The target was 16S rRNA (guanine(966)-N(2))-methyltransferase RsmD, from Pseudomonadota.

Target sequence: MKISGGKYRGKSLFSPQSEAVRPTSDRMREAVFNILRSRLGFDLSDKVFYDVFAGSGAMGLEALSQGFGSVYFFDTDTATLQKNLKLFPNEAARAHVVCGDILQLRPLDAPADVLFMDAPYNKGLTEKALLRLGAGAFLRDGALCLVEVEKNEKCLLPPAFELLDERRYGLAKLIIARFKA

Starting minibinder sequence: MRRYRRLRGYSEEESQRRWVLGMYKQFAYLQERYGIEKAFEVLDRTEELIEKNPELEYTEAGQIILKEFEKEYKR

Predicted complex (target, then binder):
């Protein structure tokens, strides 16, 4: 896995070898940030990014490289993420690891402008996590939400999330929505 | 493995839809009245009941658990 743009373009990341993890391609990661630049503009320094079910942290680390003001990584297993964060020693003040189950966490004082979520496929976690994030005041009104699911997964958004688009990237599908508080 | 059990007389897709819509409706009711933590507690108990009684639709199981919860909460 490699950072696709920004300050750390081309930097290689550690990847899990034997986890039951959905593949997130470099192509999808690049597409996510093309979408974000298009909708949010060039200056992201005042924006908060949430990487939920962060895994290796590839998406959140890309957000740091692309200039988000702060990035929060949520996962119950942060081992690979912590190894990757050591590759970014100058970003410690902007990178926040939240080790815990998103379904049990209290809202943070820094609500997200952008949510990326990549829950384990076909386990019903996407819907429950969206309920928690929306109802728990985790998201700023108008937050842009990018949700990765398996290409054939039927994911019904909670009412607070307005569907904007869906895009397919190989075996994955990216759902793009806007949160309305 | 699929989380949502196929209901008798419904396709897998429609069973998933009924489960998810039932969950959203119950969550909205509970969150407004009892807060997010209690809402998730009831959802978890509802899922547990369905696992033990797979013929129940979400709304049926949800009403059973809601009655139990509301008696406990008022105590």

Every structure and every change in binding described here was predicted by computation, not measured.

Step 1 made Phe40→His in the binder's third helix, and the computed outcome against the starting design was strongly negative for binding. Phe40 had rested against the target's Lys128, Leu131 and Arg132, whereas the variant could not be placed reliably. A leucine flanked by the hydrocarbon stems of lysine and arginine makes a greasy surface, which probably suited phenylalanine better than the smaller, more polar histidine. The starting sequence remained the working design.

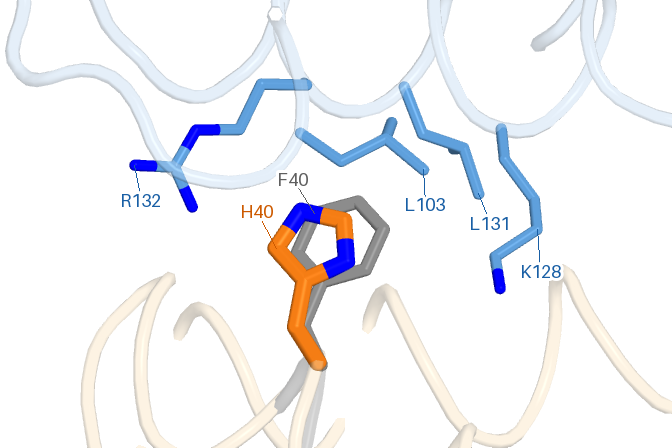
Phe40→His laid onto the earlier pose, with the old side chain in gray, the new one in orange, and target Leu103, Lys128, Leu131 and Arg132 in blue. Here and below, any dashes link polar atoms that lie close in one sampled model; the description keeps to bonds found in a majority of the models.

In step 2, the Arg3→His variant was predicted to bind about as tightly as the working design. Arg3, in a binder loop, had leaned on target Lys123 and hydrogen-bonded to its backbone, but also lay near the like charge of target Lys128. His3 only grazed target Asn122 and Gly124, while binder Tyr4 picked up contact with Lys123. Losses and gains may have cancelled, and arginine was kept.

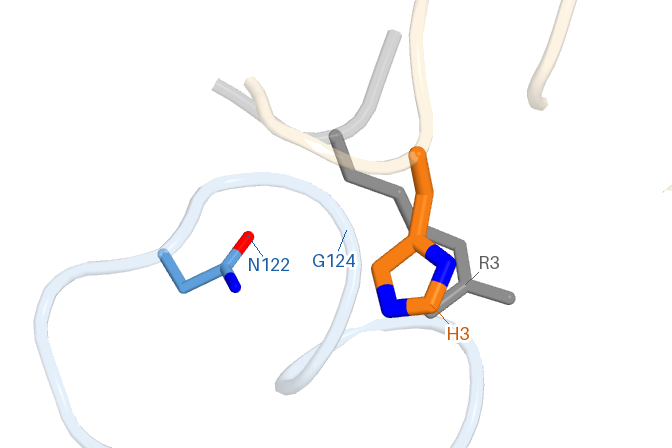
Arg3→His near target Asn122 and Gly124, with the old binder laid onto the new pose.

With Ile36→Met in step 3, the modelled interaction was favoured. In the third helix, Ile36 had touched target Arg132 and Ala135; Met36 lay against Ala135 and Gly136 instead, and binder Met23 gained contact with target Glu127. Alanine and glycine offer little side-chain bulk, and a flexible, unbranched methionine may have settled over them more easily than isoleucine. This variant became the working design.

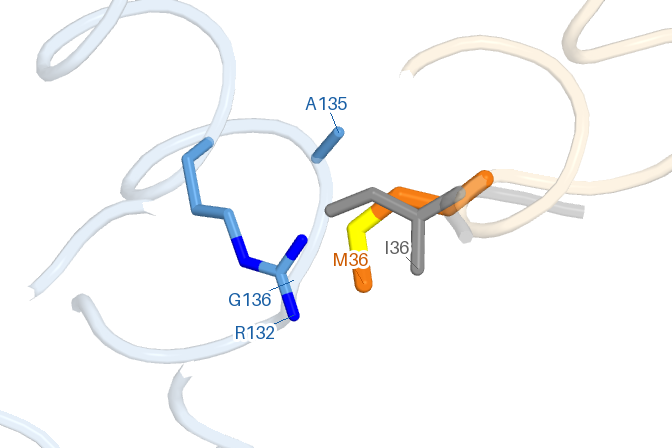
Ile36→Met beside target Arg132, Ala135 and Gly136.

Step 4 combined Arg2→Asp with Glu37→Val, which in the model left the binder worse at binding. Arg2 had merely brushed target Lys123 and Gly124, but Glu37, in the third helix, had formed a salt bridge with target Arg132. Neither new residue held a lasting contact. The lost bridge seemed the likelier cause, although the two effects were not separated. Neither substitution was kept.

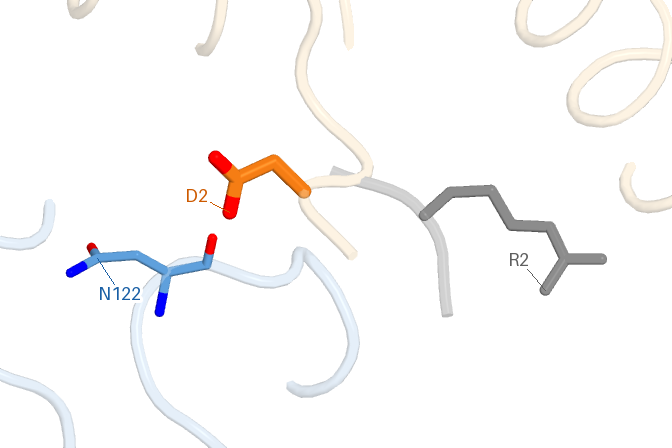
Arg2→Asp near target Asn122, with the old binder laid onto the new pose.

When it came to Gln16→Glu and Leu21→Arg in step 5, predicted binding got worse. Both positions lay in the binder's second helix. Gln16 had hydrogen-bonded to the backbone of target Lys154, whereas Glu16 put a negative charge near target Glu127. Leu21 had nestled against target Leu156, which Arg21 scarcely reached. Charge repulsion and poorer hydrophobic packing could each have contributed, and the pair was dropped.

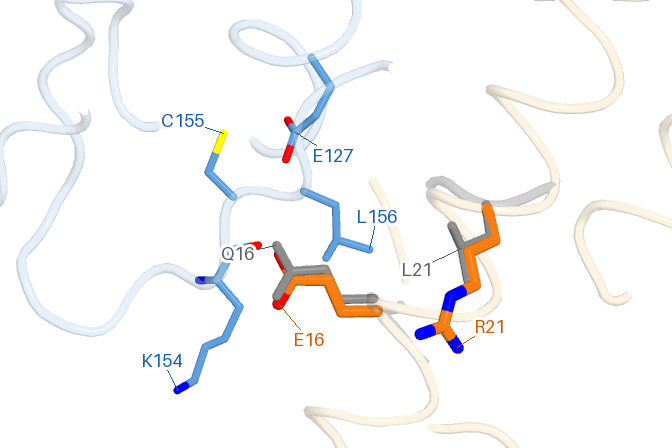
Gln16→Glu and Leu21→Arg with target Glu127, Lys154, Cys155 and Leu156.

Step 6 introduced Trp19→Tyr and Phe27→Tyr in the second helix, and the computed outcome was positive for binding. Trp19 had made no consistent contact, while the smaller Tyr19 lay against target Lys123. Phe27 had touched target Leu131 and Ala135, and Tyr27 retained only Leu131. An aromatic ring can pack well along a lysine's stem, which offered one explanation, but neither substitution was tested alone. Both entered the working design.

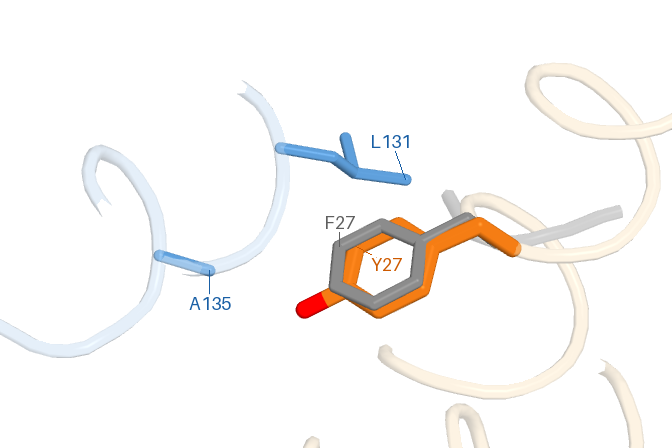
Phe27→Tyr beside target Leu131 and Ala135.

The step 7 variant, Leu21→Met with Leu43→Arg, was predicted to bind far less tightly than the working design. Leu21 had contacted target Leu156, and Leu43, in the third helix, had lightly touched target Lys128 and Leu131. No dependable arrangement of the new complex emerged. An arginine would plausibly be unwelcome between a positive charge and a hydrophobic residue, though the methionine could have shared the blame. Both leucines stayed.

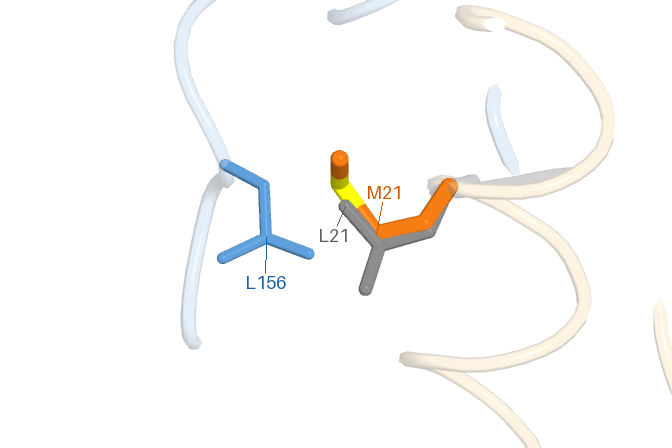
Leu21→Met laid onto the earlier pose, next to target Leu156.

Under Leu43→Met and Asp44→Asn in step 8, the predicted interaction was essentially unaffected. Met43 made fuller contact with target Lys128 than leucine had, while the salt bridge from Asp44 to that lysine became a hydrogen bond from Asn44. Added packing may have offset the lost charge attraction, or a neutral polar partner may simply have sufficed. The working design did not change.

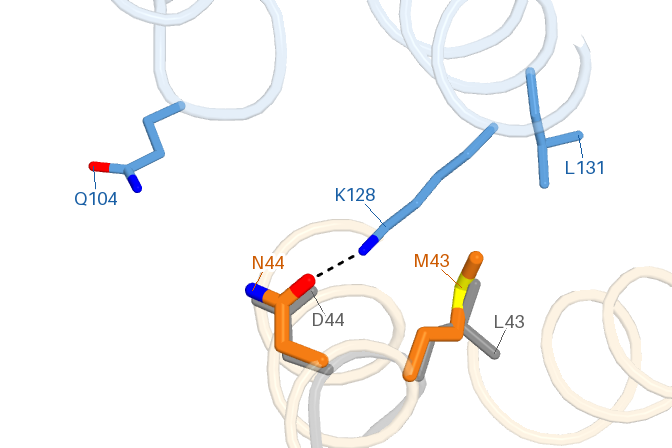
Leu43→Met and Asp44→Asn with target Gln104, Lys128 and Leu131.

In the model, step 9's Arg2→Lys appeared to leave the binder no better or worse at binding. Both side chains only skimmed target Asn122. Exchanging one long, positive residue for another in a loop at the edge of the interface altered little chemistry, and Arg2 was retained.

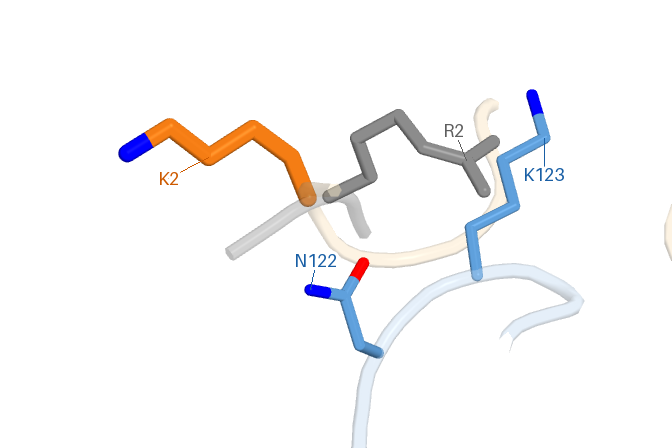
Arg2→Lys near target Asn122 and Lys123.

As for Arg3→Glu with Val20→Tyr in step 10, predicted binding got much worse. Arg3 by now had no stable target contact, and Glu3 found none. Val20, in the second helix, had fitted against target Glu127 and Leu156. Tyr20 kept Glu127, touched target Gly124 and hydrogen-bonded to its backbone, but left Leu156. Binder Met23 also lost Glu127, while binder Tyr24 gained target Pro159. The ring may have been too bulky for valine's place, though an effect of the charge reversal could not be excluded. The pair was discarded.

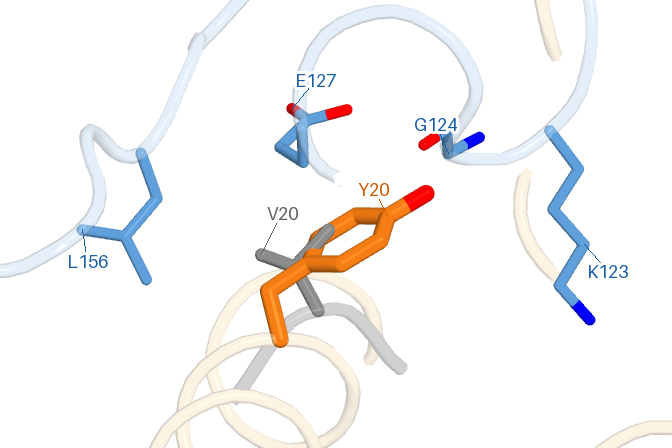
Val20→Tyr among target Lys123, Gly124, Glu127 and Leu156.

Step 11 paired Arg3→Trp with Tyr19→Gln, and the computed result was strongly negative for binding. Trp3 reached target Gly124, and binder Glu47 gained packing against target Lys128, but Gln19 lost the hold that tyrosine had on target Lys123. This fitted the idea from step 6 that the ring of Tyr19 was useful, again without isolating it. Neither substitution was carried forward.

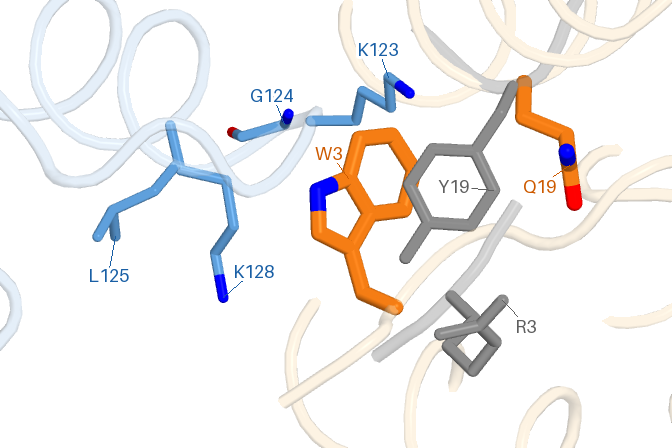
Arg3→Trp and Tyr19→Gln near target Lys123, Gly124, Leu125 and Lys128, with the old binder laid onto the new pose.

In step 12, the variant with Tyr24→Glu and Glu37→Asp was expected to bind far less tightly than the working design. From the second helix, Tyr24 had packed among target Glu127, Leu131, Leu156, Leu157 and Pro158, and hydrogen-bonded to the Leu156 backbone. The variant had no trustworthy bound structure. Glutamate would bring a charge into that largely hydrophobic site, beside another acid, and the shorter Asp37 might reach target Arg132 less easily. Both were rejected.

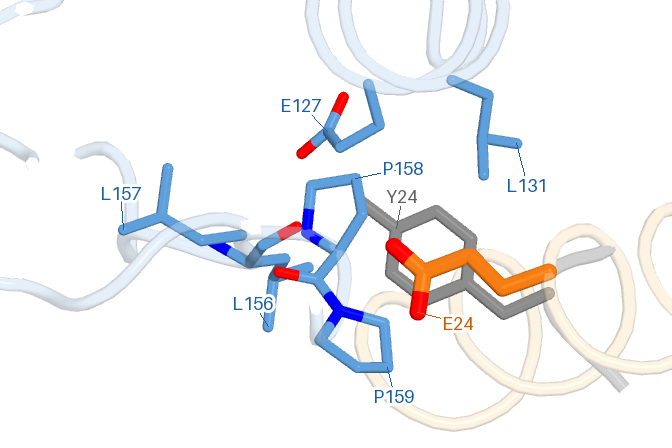
Tyr24→Glu among target Glu127, Leu131, Leu156, Leu157 and Pro158.

With Tyr4→Ala and Leu7→Gln in step 13, the modelled interaction was favoured. Both lay in the binder's first helix. Ala4 gave up tyrosine's contact with target Lys123, and position 7 had no steady contact before or after. Elsewhere, binder Ser15 gained a hydrogen bond to Lys123. Removing the ring may have let that lysine find a new partner, but the direct contacts did not explain the gain. Both substitutions joined the working design.

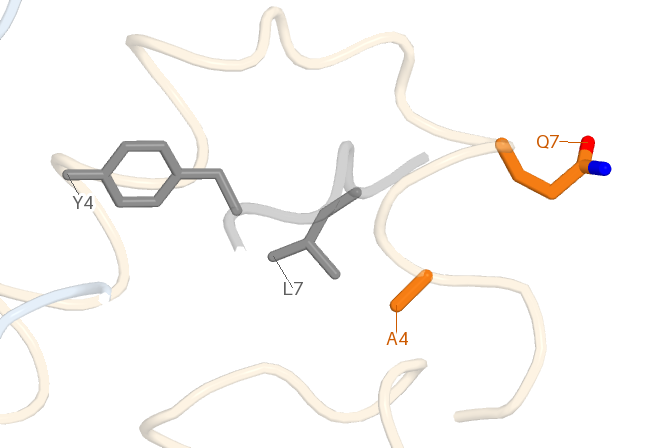
Tyr4→Ala and Leu7→Gln, with the old binder laid onto the new pose and no target residue near enough to draw.

Step 14 made Tyr19→Phe and Phe40→Tyr, which in the model left the binder far worse at binding. Phe19 touched target Lys123 and Gly124, just as Tyr19 had. Tyr40 formed hydrogen bonds to the backbone of target Lys128 and Arg132 and still lay against both, but lost target Leu131. Together with step 1, this suggested that position 40 needed a wholly nonpolar ring, although the missing hydroxyl at 19 might also have mattered. Despite its new hydrogen bonds, the variant was set aside.

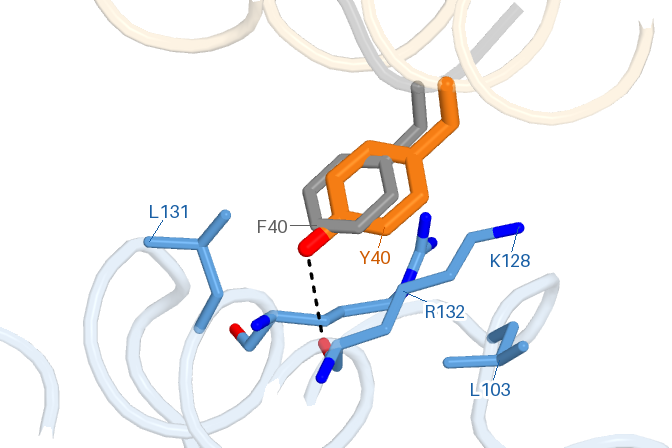
Phe40→Tyr with target Leu103, Lys128, Leu131 and Arg132.

When step 15 brought Met23→Tyr and Asp44→Tyr, predicted binding fell sharply. In the second helix, Met23 had spanned target Glu127 and Lys128, whereas Tyr23 met Lys128 and Leu131. Tyr44 gave up the salt bridge to Lys128 and only grazed target Gln104. Binder Phe40 gained target Ala135, but binder Ser15, Arg17 and Tyr19 lost their respective contacts with target Lys123, Leu156 and Gly124. The two large rings probably disturbed the wider fit as well as removing a charge pair, and neither was kept.

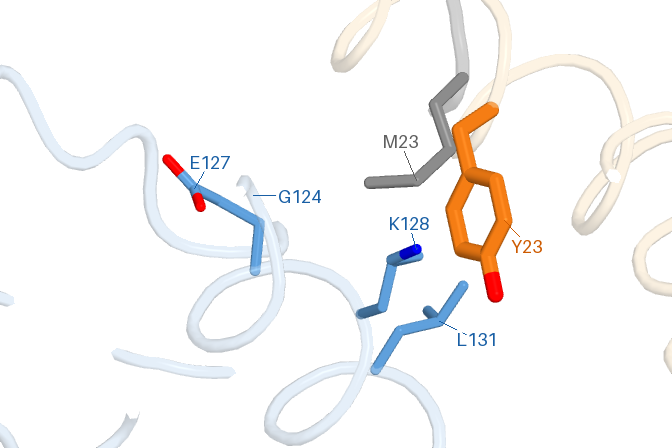
Met23→Tyr beside target Gly124, Glu127, Lys128 and Leu131.

For Glu41→Asn with Asp44→Lys in step 16, the computed outcome was strongly negative for binding. Position 41, in the third helix, had no persistent target contact in either form. Lys44 traded the bridge with target Lys128 for a faint touch on target Gln104, and binder Tyr19 lost target Gly124. Steps 8, 15 and 16 all involved paired substitutions, but together they suggested that position 44 needed to remain a polar partner for Lys128. The working design stood.

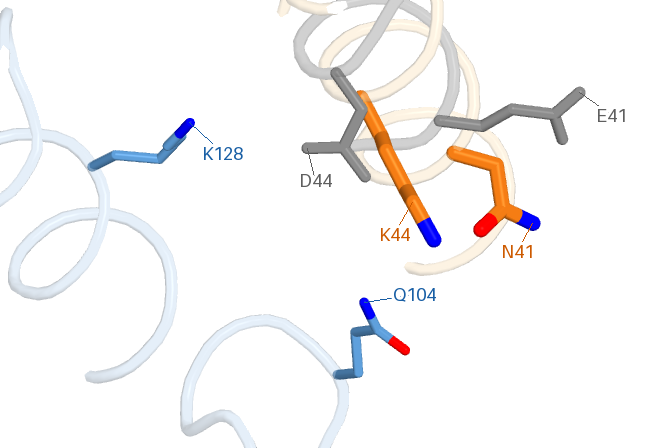
Glu41→Asn and Asp44→Lys with target Gln104 and Lys128.

The step 17 variant, Arg17→Ile with Met23→Glu, was predicted to bind much less tightly than the working design. Arg17 had lain against target Leu156, and Met23 against target Glu127 and Lys128. The variant's position on the target was too uncertain to read new contacts. Glu23 may have lost methionine's packing and been repelled by Glu127, while the branched Ile17 may have lacked arginine's reach. Both were dropped.

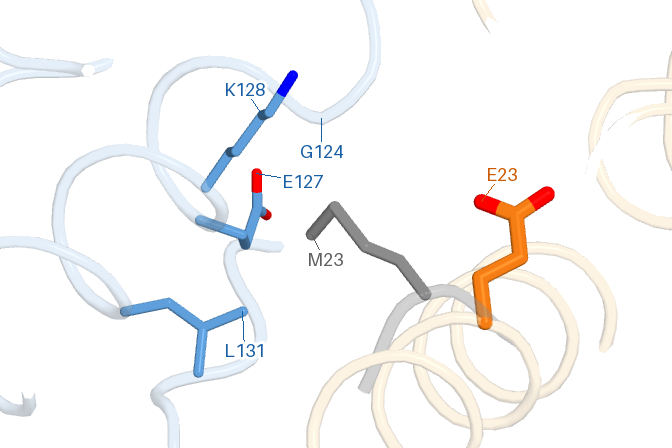
Met23→Glu laid onto the earlier pose, near target Gly124, Glu127, Lys128 and Leu131.

Under Glu13→Lys in step 18, the predicted interaction was disfavoured. Glu13, in the second helix, had rested against target Lys154, whereas Lys13 only brushed target Asn152. This substitution came alone, so the loss belonged to it. Reversing the charge probably turned the side chain away from the target's lysine, and Glu13 was retained.

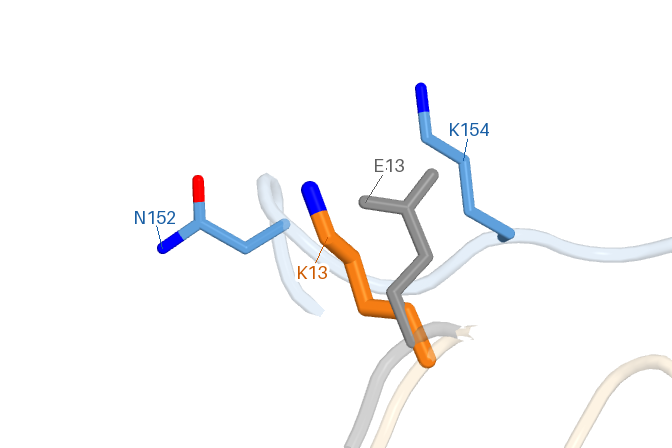
Glu13→Lys near target Asn152 and Lys154.

The best design overall was the one from step 13, carrying Tyr4→Ala, Leu7→Gln, Trp19→Tyr, Phe27→Tyr and Ile36→Met. It was predicted to bind far better than the start, and its interface was modelled with confidence.

Final sequence: MRRARRQRGYSEEESQRRYVLGMYKQYAYLQERYGMEKAFEVLDRTEELIEKNPELEYTEAGQIILKEFEKEYKR

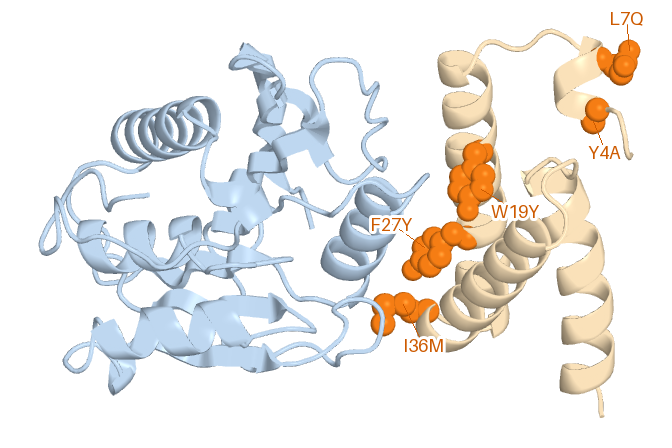
The whole final complex, with the target in pale blue, the binder in pale orange, and side chains that differ from the start as orange spheres.

The predictions favoured a binder whose second and third helices covered the hydrophobic surface around target Leu131 and Leu156. At its centre were binder Tyr24, which combined ring packing with a backbone hydrogen bond, and Phe40, where variants with more polar rings fared badly. Around them, the binder's compact Val20, nonpolar Leu21 and long Arg17 met target Leu156, and its Tyr27 met target Leu131. Flexible methionines suited binder position 23, over target Glu127 and Lys128, and position 36, over target Ala135 and Gly136. Only the gain from Met36 was traced to a single substitution.

Around that core, the predictions favoured partners for the target's positive residues: binder Glu37 for Arg132, Asp44 and Glu47 for Lys128, and Glu13 for Lys154. Asparagine was tolerated at binder position 44 alongside Met43. The target loop from Tyr121 to Gly124 was met by hydrogen bonds from binder Ser15 and Gln16 and by the ring of Tyr19, while binder positions 2 and 3 accepted mild substitutions.

What to avoid was inferred mostly from paired substitutions. Predicted binding suffered in variants with new charges at binder positions 21, 23, 24 or 43, an acid at 16 near target Glu127, lysine at 13 or 44, valine in place of the acid at 37, or a bulky tyrosine at 20, 23 or 44.